Reading side-chain swaps in a minibinder against an anti-anti-sigma factor

The target is an anti-anti-sigma regulatory factor from Actinomycetes.

Target sequence: MADPLTLTTASPDPHAVSIGVRGDLDHATADELLEAATAVLAAGRADTGRSADSGPGDAAGLRDLRLDCSGLGLCDSSGLAALLVIRRRAGAAGVRLHLDHRGAGLDRLLDLTGTLEHLTGEPASPPGGTRDAEGARSG

Starting binder: RRRRLELYKRFFKKPWVMAANNKDLFEELKEFFKGRPVAIYDYKEDTIKVYDKDGNEVYSEKMSIEEGFEIAEKLVEELRKKQ

In silico complex, binder last:
Amino acid sequence: MADPLTLTTASPDPHAVSIGVRGDLDHATADELLEAATAVLAAGRADTGRSADSGPGDAAGLRDLRLDCSGLGLCDSSGLAALLVIRRRAGAAGVRLHLDHRGAGLDRLLDLTGTLEHLTGEPASPPGGTRDAEGARSG
Amino acid sequence: RRRRLELYKRFFKKPWVMAANNKDLFEELKEFFKGRPVAIYDYKEDTIKVYDKDGNEVYSEKMSIEEGFEIAEKLVEELRKKQ
Repeated sequence: MADPLTLTTASPDPHAVSIGVRGDLDHATADELLEAATAVLAAGRADTGRSADSGPGDAAGLRDLRLDCSGLGLCDSSGLAALLVIRRRAGAAGVRLHLDHRGAGLDRLLDLTGTLEHLTGEPASPPGGTRDAEGARSG
Repeated sequence: RRRRLELYKRFFKKPWVMAANNKDLFEELKEFFKGRPVAIYDYKEDTIKVYDKDGNEVYSEKMSIEEGFEIAEKLVEELRKKQ
């Protein structure tokens, strides 16, 4: 309640982890998110004994790390730096980073700094639900 | 009160004037934005540092973040205009 940042971790499926972020990402709190995300990535990189498929270059378990930004307040440059480090570490682990439920403030920040595509993969056009396209083409 | 909000608004106007709370975050910003003039305040050292587009440190002074942002905004703007 009085804490500057609250993180809630959930696993929506065996290959994804979602971290709910509540509060401000600033110089006092950015390390908390970075440490939590890094721990998730380290656990997902480990040999969990589970292979999603013969998927190339993926870790045996984790494929997607989601940051749920619906409760995110202010995000300053320390927060941005943490997101950038998380993105780099996720990439090193073969894990995709997603910034879900971004508010207008965060979107504006990412656009102004030129980091939107790097952090989200989002081009100018909407993706439209192509997330499951790989499985639908087995014909 | 809401001095944090004032700094936040200032960052939105001048996003290449930044701050980092530790060395890892500082270096991440510096490396990611290499190739453009940037300023990064180091909260651990209470120091504002300004880099030109080639990554050279052209200014480094110990001061408060408010003072550092004011100076850095002017310096980064001048560096960007010089191109």

All structures and binding outcomes here are computed predictions, not measurements.

Problem: Would p.Glu28Gln together with p.Tyr43Ser make the starting binder better?

Solution: Probably not; it looks far worse, so the start remains the template, the best design so far. Glu28, in the binder's second helix, lies against target Leu84 and Val85 and forms a salt bridge with Arg88, while binder loop residue Tyr43 rests on target His27. The swaps remove a charge and a ring, and the candidate cannot be placed reliably. Either loss could be responsible.

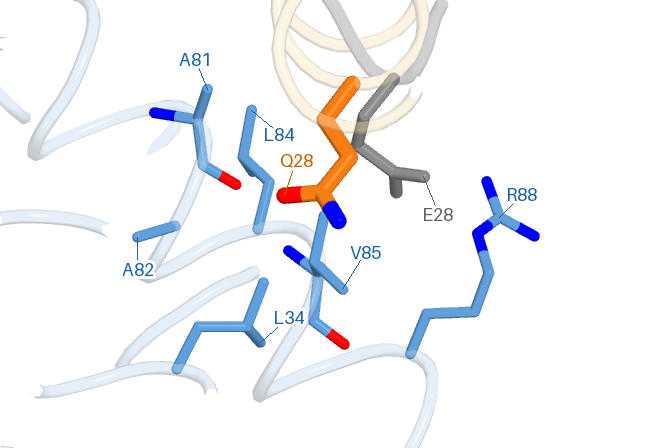
The p.Glu28Gln swap overlaid on the template's pose near target Leu84, Val85 and Arg88, with the old side chain gray, the new one orange and target residues blue. Dashes in these pictures mark polar contacts in a single prediction; only those that persist from model to model count as bonds in the text.

Problem: In predicted binding, is p.Phe11Tyr an improvement or a regression over the template?

Solution: A regression. Phe11, in the binder's first helix, sits against target Asp76, Ser77 and Leu109. Tyrosine adds only a hydroxyl, yet its binding position is uncertain. Burying that polar group without a partner may be costly.

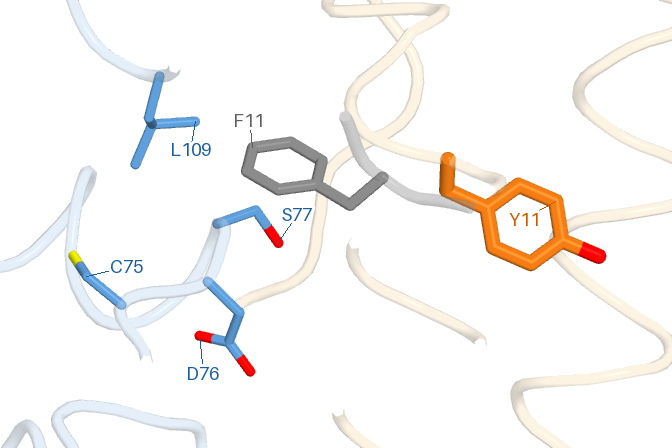
The p.Phe11Tyr swap beside target Asp76, Ser77 and Leu109.

Problem: How does predicted affinity change with p.Asp24Trp?

Solution: It falls. Binder Asp24, in the second helix, forms a salt bridge with target Arg89. Bulky, neutral tryptophan cannot supply that pairing, a likely reason for the drop, though there is no dependable model of its contacts.

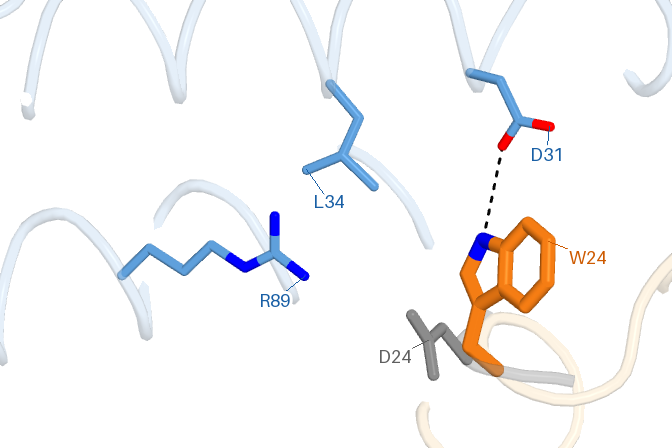
The p.Asp24Trp swap with target Asp31, Leu34 and Arg89.

Problem: Does p.Leu25Gly reduce predicted binding to the target?

Solution: No, it increases it, and this candidate becomes the template. Leu25, in the binder's second helix, presses on target Ala81 and Ala82, whereas glycine only grazes Ala81 and Val85. Binder Leu5, Asp24 and Leu29 gain contacts with target Leu74, Val85 and Leu80, respectively, while binder Phe33 leaves target Thr115. Perhaps branched leucine fits awkwardly here and removing it lets the binder settle.

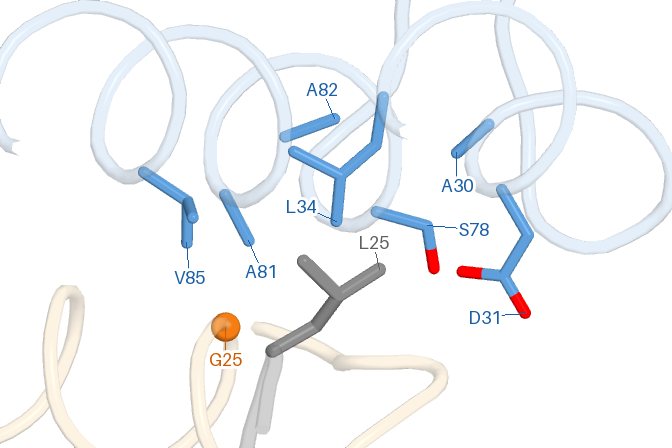
The p.Leu25Gly swap facing target Ala81, Ala82 and Val85.

Problem: Would p.Asp24Asn make the binder better?

Solution: Probably not; it looks worse. Binder Asp24 now leans on target Val85 as well as pairing with Arg89. Asparagine hardly reaches either, although binder Trp16 picks up target Thr113. Because asparagine keeps nearly the same shape, the result suggests that the negative charge matters.

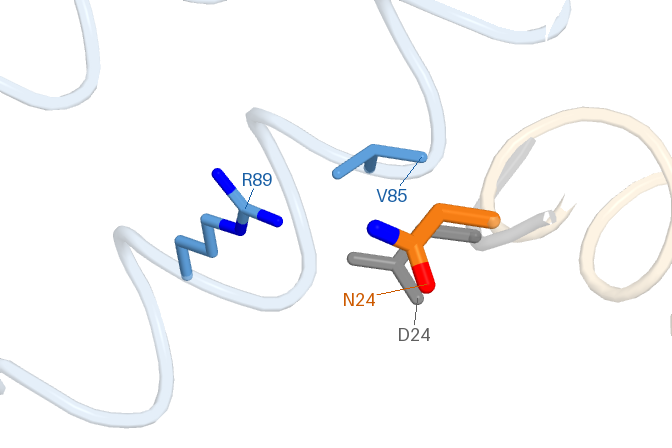
The p.Asp24Asn swap beside target Val85 and Arg89.

Problem: Is p.Asn21Tyr an improvement or a regression in modelled binding?

Solution: A large regression. Asn21, in a binder loop, nestles against target His27 and hydrogen-bonds to its backbone and to target Ser78. A compact amide can both donate and accept hydrogen bonds, and the much longer tyrosine probably cannot reproduce that geometry. No convincing complex emerges.

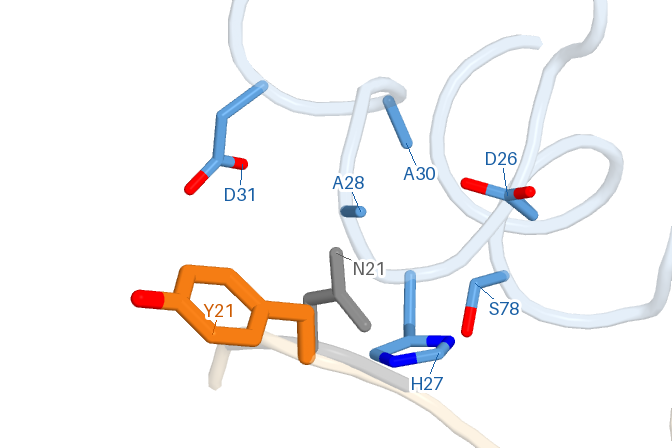
The p.Asn21Tyr swap among target His27, Asp31 and Ser78.

Problem: What happens to predicted affinity with p.Ala19Leu and p.Asp24Phe together?

Solution: It falls sharply, and the binder's placement becomes unclear. Ala19, on the binder's first strand, makes backbone hydrogen bonds with target Ser77 and Ser78, a close approach that leucine may obstruct. Phenylalanine at binder position 24 also forfeits the salt bridge to target Arg89. The two effects cannot be separated.

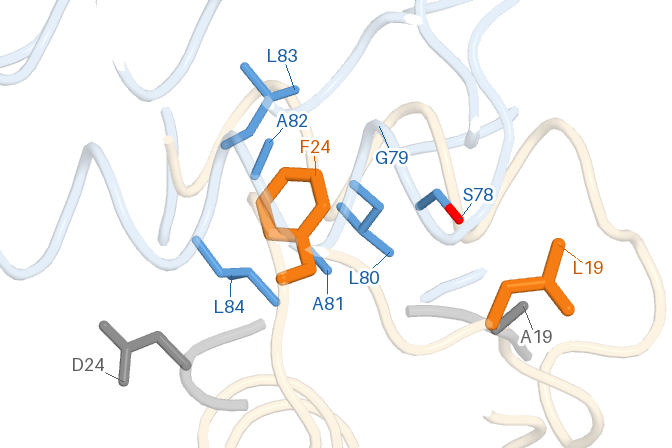
The p.Ala19Leu and p.Asp24Phe swaps overlaid on the template's pose, with target Ser78 through Leu84.

Problem: Does p.Met18Phe reduce computed binding?

Solution: Yes, it reduces it. Met18, on the binder's first strand, touches target Ser77. Phenylalanine keeps that contact and adds target Leu80, but binder Leu5, Phe11 and Leu29 lose target Leu74, Asp76 and Leu80, respectively. The rigid ring may gain its local contact by displacing other parts of the interface.

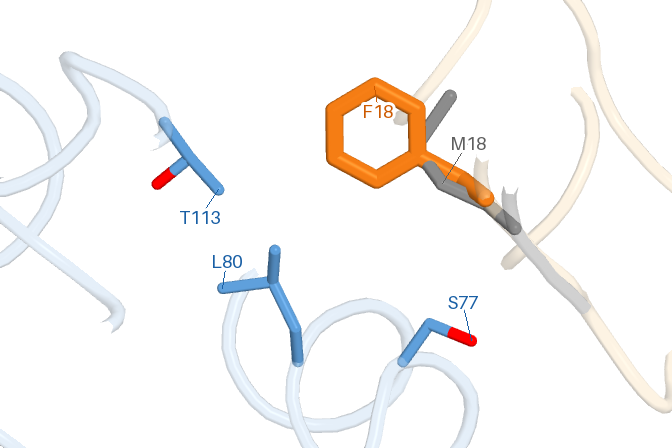
The p.Met18Phe swap near target Ser77, Leu80 and Thr113.

Problem: Would p.Arg1Ser make the binder better?

Solution: Probably, yes, and Ser1 joins Gly25 in the template. The swap removes a positive side chain from the binder's amino terminus, where neither residue keeps a steady hold on the target. Elsewhere, binder Leu5 loosens from target Leu74. The contacts do not explain the gain.

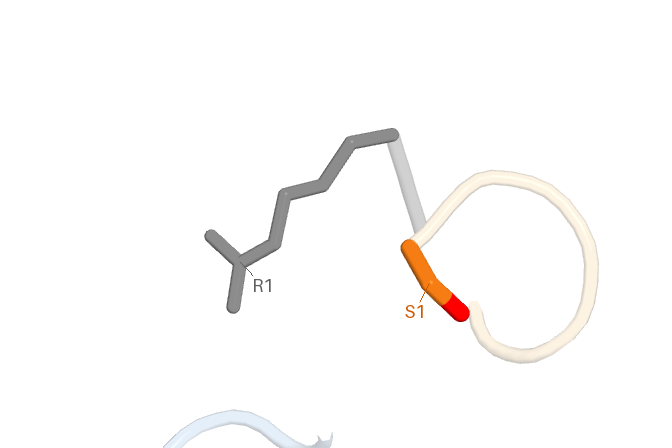
The p.Arg1Ser swap, with no target residue near enough to draw.

Problem: In predicted binding, is p.Asp24Gln with p.Gly25Trp an improvement or a regression?

Solution: A severe regression, with no trustworthy bound arrangement. Glutamine removes the charge that pairs with target Arg89, and tryptophan puts a large ring system where glycine skims target Ala81 and Val85. Lost charge, crowding or both could account for it.

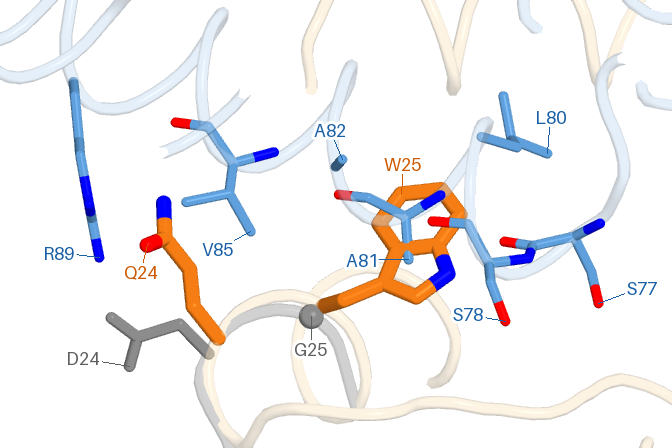
The p.Asp24Gln and p.Gly25Trp swaps overlaid on the template's pose near target Ala81, Val85 and Arg89.

Problem: How does predicted affinity respond to p.Phe33Ala?

Solution: It holds about steady, and the template keeps Phe33. This residue in the binder's second helix contacts target Leu80 and Thr113. Alanine makes no lasting contact, and binder Phe11 also slips off target Asp76. The ring at position 33 apparently contributes little here despite touching the target.

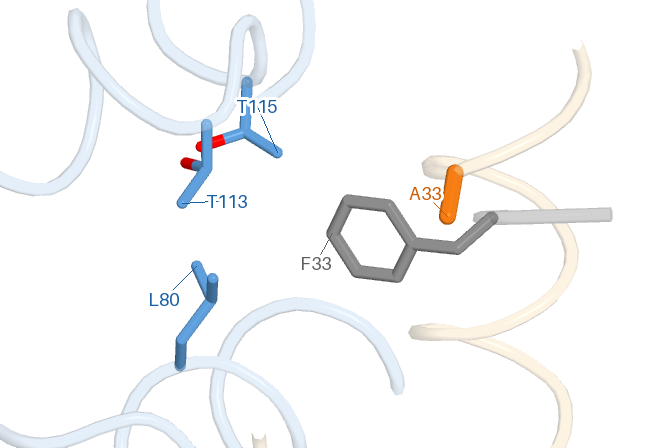
The p.Phe33Ala swap with target Leu80, Thr113 and Thr115.

Problem: Is p.Asp24Leu expected to reduce binding?

Solution: Yes, greatly. Leucine might seem a good neighbor for target Val85, but it cannot replace aspartate's salt bridge with target Arg89, and the candidate finds no well-defined position. Charge again appears to count for more than hydrophobic surface at this site.

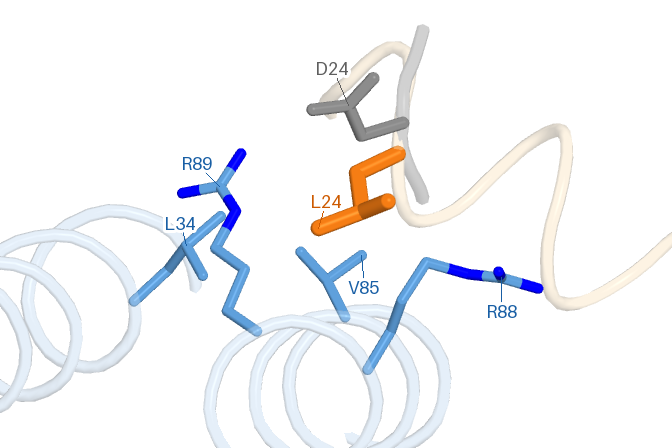
The p.Asp24Leu swap overlaid on the template's pose near target Val85, Arg88 and Arg89.

Problem: Would p.Leu5Tyr together with p.Gly25Met make the binder better?

Solution: Probably, yes, and both enter the template. In the binder's first helix, Tyr5 only brushes target Leu74, as leucine does. Met25 goes well beyond glycine's faint contacts, fitting against target Ala30, Asp31, Ala81 and Ala82. Its flexible, unbranched chain may suit this space between two target helices better than leucine or tryptophan. That makes it the likelier contributor, though neither swap is tested alone.

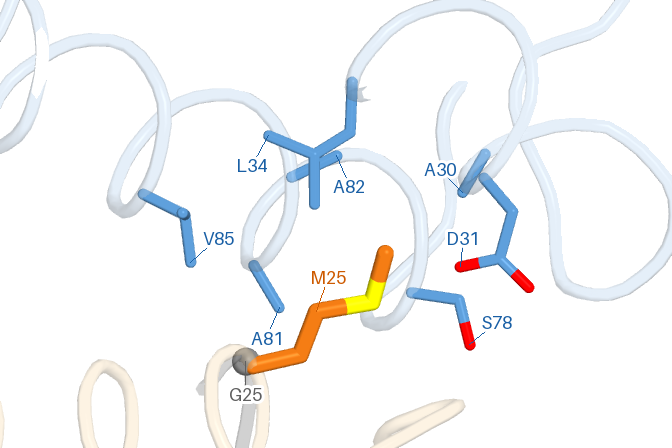
The p.Gly25Met swap among target Ala30, Asp31, Ala81 and Ala82.

Problem: Is p.Met18Asn an improvement or a regression in computed binding?

Solution: A large regression. The shorter, polar asparagine scarcely reaches target Ser77, on which methionine rests, and binder Trp16 and Phe33 lose target Thr113 and Thr115, respectively. Taken with the phenylalanine result, this suggests that the strand position prefers a long, pliable, nonpolar chain.

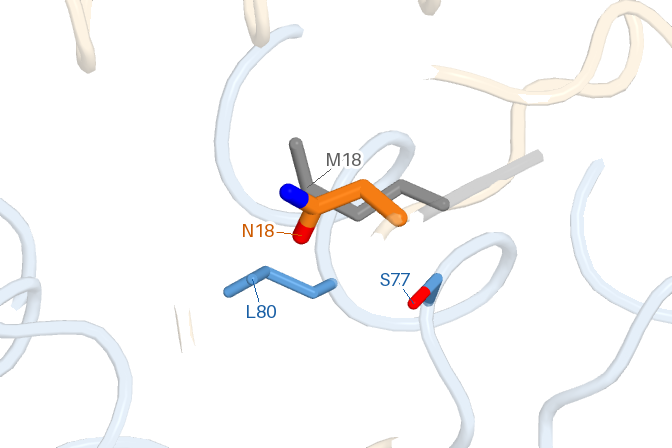
The p.Met18Asn swap beside target Ser77 and Leu80.

Problem: What change in predicted affinity follows from p.Phe32Leu?

Solution: It falls steeply. Phe32, in the binder's second helix, spans target Leu84, Gly114, Thr115 and His118. Leucine is also hydrophobic, but the candidate has no reliable docking position. This patch seems to need the reach and flat face of a ring.

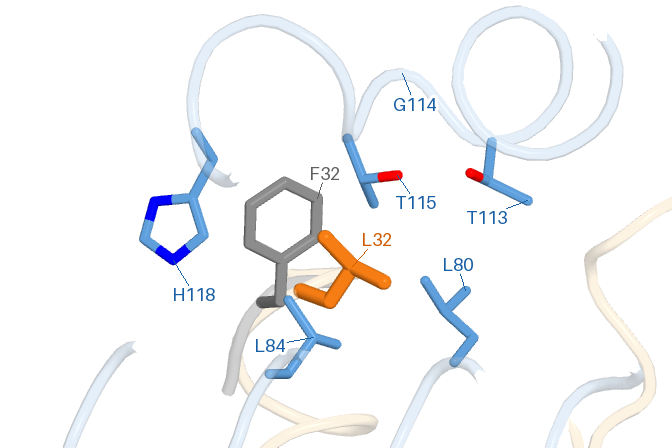
The p.Phe32Leu swap overlaid on the template's pose near target Leu84, Gly114, Thr115 and His118.

Problem: Does p.Ala20Leu reduce modelled binding?

Solution: Yes, by a wide margin. Binder Ala20, on the first strand, makes only glancing contact with target Ser78, but it sits between the binder's hydrogen-bonding Ala19 and Asn21. Leucine may crowd this segment or disturb the binder's fold; the modelled complex is too uncertain to say.

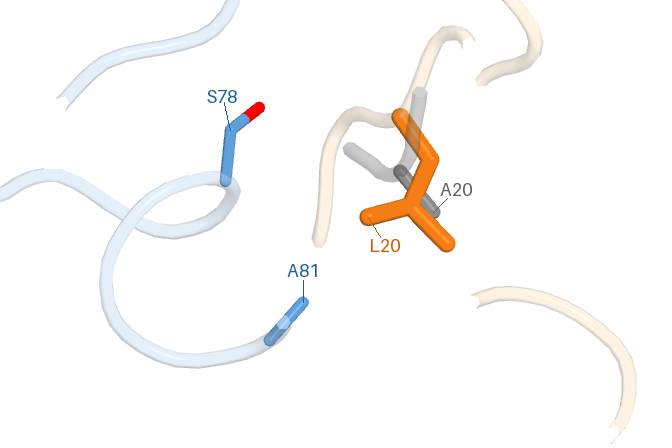
The p.Ala20Leu swap beside target Ser78 and Ala81.

Problem: Would p.Arg4Gln together with p.Phe12Leu make the binder better?

Solution: Probably, yes, and both first-helix swaps are carried forward. Binder Arg4 forms a salt bridge with target Asp26, whereas glutamine simply lies against it. Binder Phe12 contacts target Arg108, Leu109 and Leu112, whereas leucine just skims Arg108 and Leu112. These thinner contacts do not explain the gain, and neither swap can be credited alone.

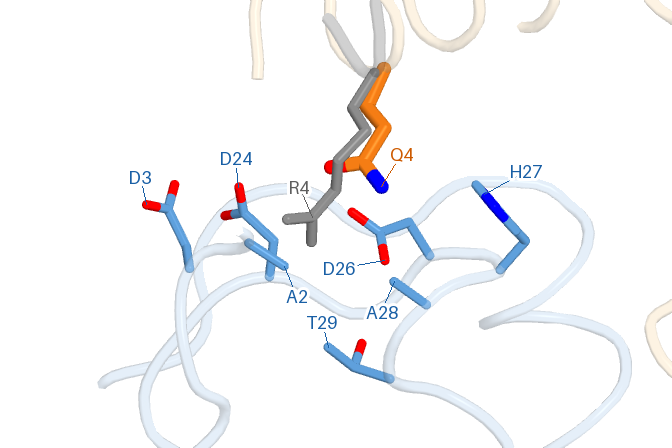
The p.Arg4Gln swap near target Asp24, Asp26 and His27.

Problem: In predicted binding, is p.Met18Ala with p.Tyr43Ser an improvement or a regression?

Solution: A major regression, leaving the binder without a clear placement. Both swaps shorten contacting side chains: binder Met18 meets target Ser77, and binder Tyr43 meets target His27. The other swaps at position 18 make the loss of methionine a plausible cause, but p.Tyr43Ser never appears alone, so its share is unknown.

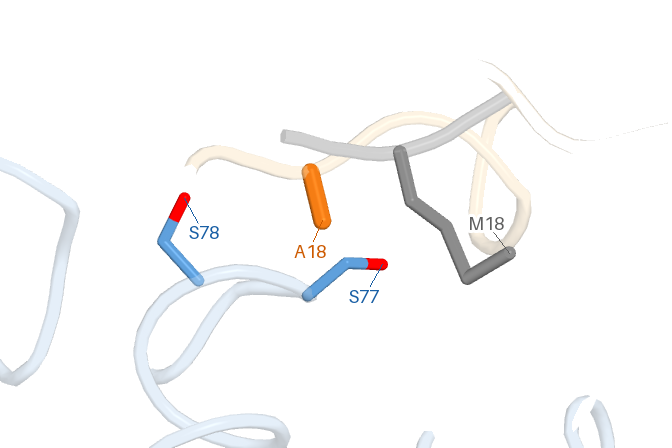
The p.Met18Ala swap beside target Ser77 and Ser78.

The best design overall carries p.Arg1Ser, p.Arg4Gln, p.Leu5Tyr, p.Phe12Leu and p.Leu25Met. It is predicted to bind far better than the start, and its interface is modelled with confidence.

Final binder: SRRQYELYKRFLKKPWVMAANNKDMFEELKEFFKGRPVAIYDYKEDTIKVYDKDGNEVYSEKMSIEEGFEIAEKLVEELRKKQ

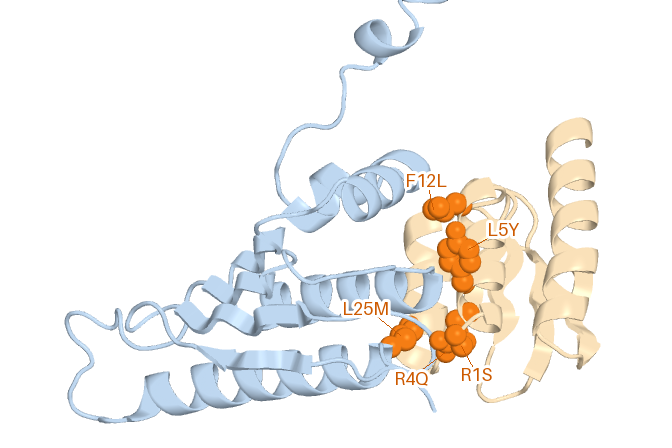
The whole final complex, with the target pale blue, the binder pale orange and side chains that differ from the start as orange spheres.

Against this target, the predictions favor a second helix that combines acidic and nonpolar side chains. Binder Asp24 pairs with target Arg89, and every candidate that neutralizes it fares worse. Binder Glu28 pairs with target Arg88, though its value is not isolated. An aromatic ring is preferred at binder position 32, against target Leu84 and His118, while position 33 tolerates alanine. At binder position 25, glycine outranks leucine, and the best design has flexible methionine reaching target Ala30 and Ala81.

Near target Ser77, Ser78 and His27, the predictions favor binder Met18, small residues at 19 and 20, and the hydrogen-bonding amide of Asn21. Keeping binder Tyr43 is prudent, although its evidence, like that for Ala19, comes only from paired swaps. In the first helix, position 11 prefers phenylalanine to tyrosine, while Arg4 and Phe12 can be replaced together. The changes to avoid are added bulk at binder positions 19 to 21, a short or rigid side chain at 18, loss of the charge at 24 and loss of the ring at 32.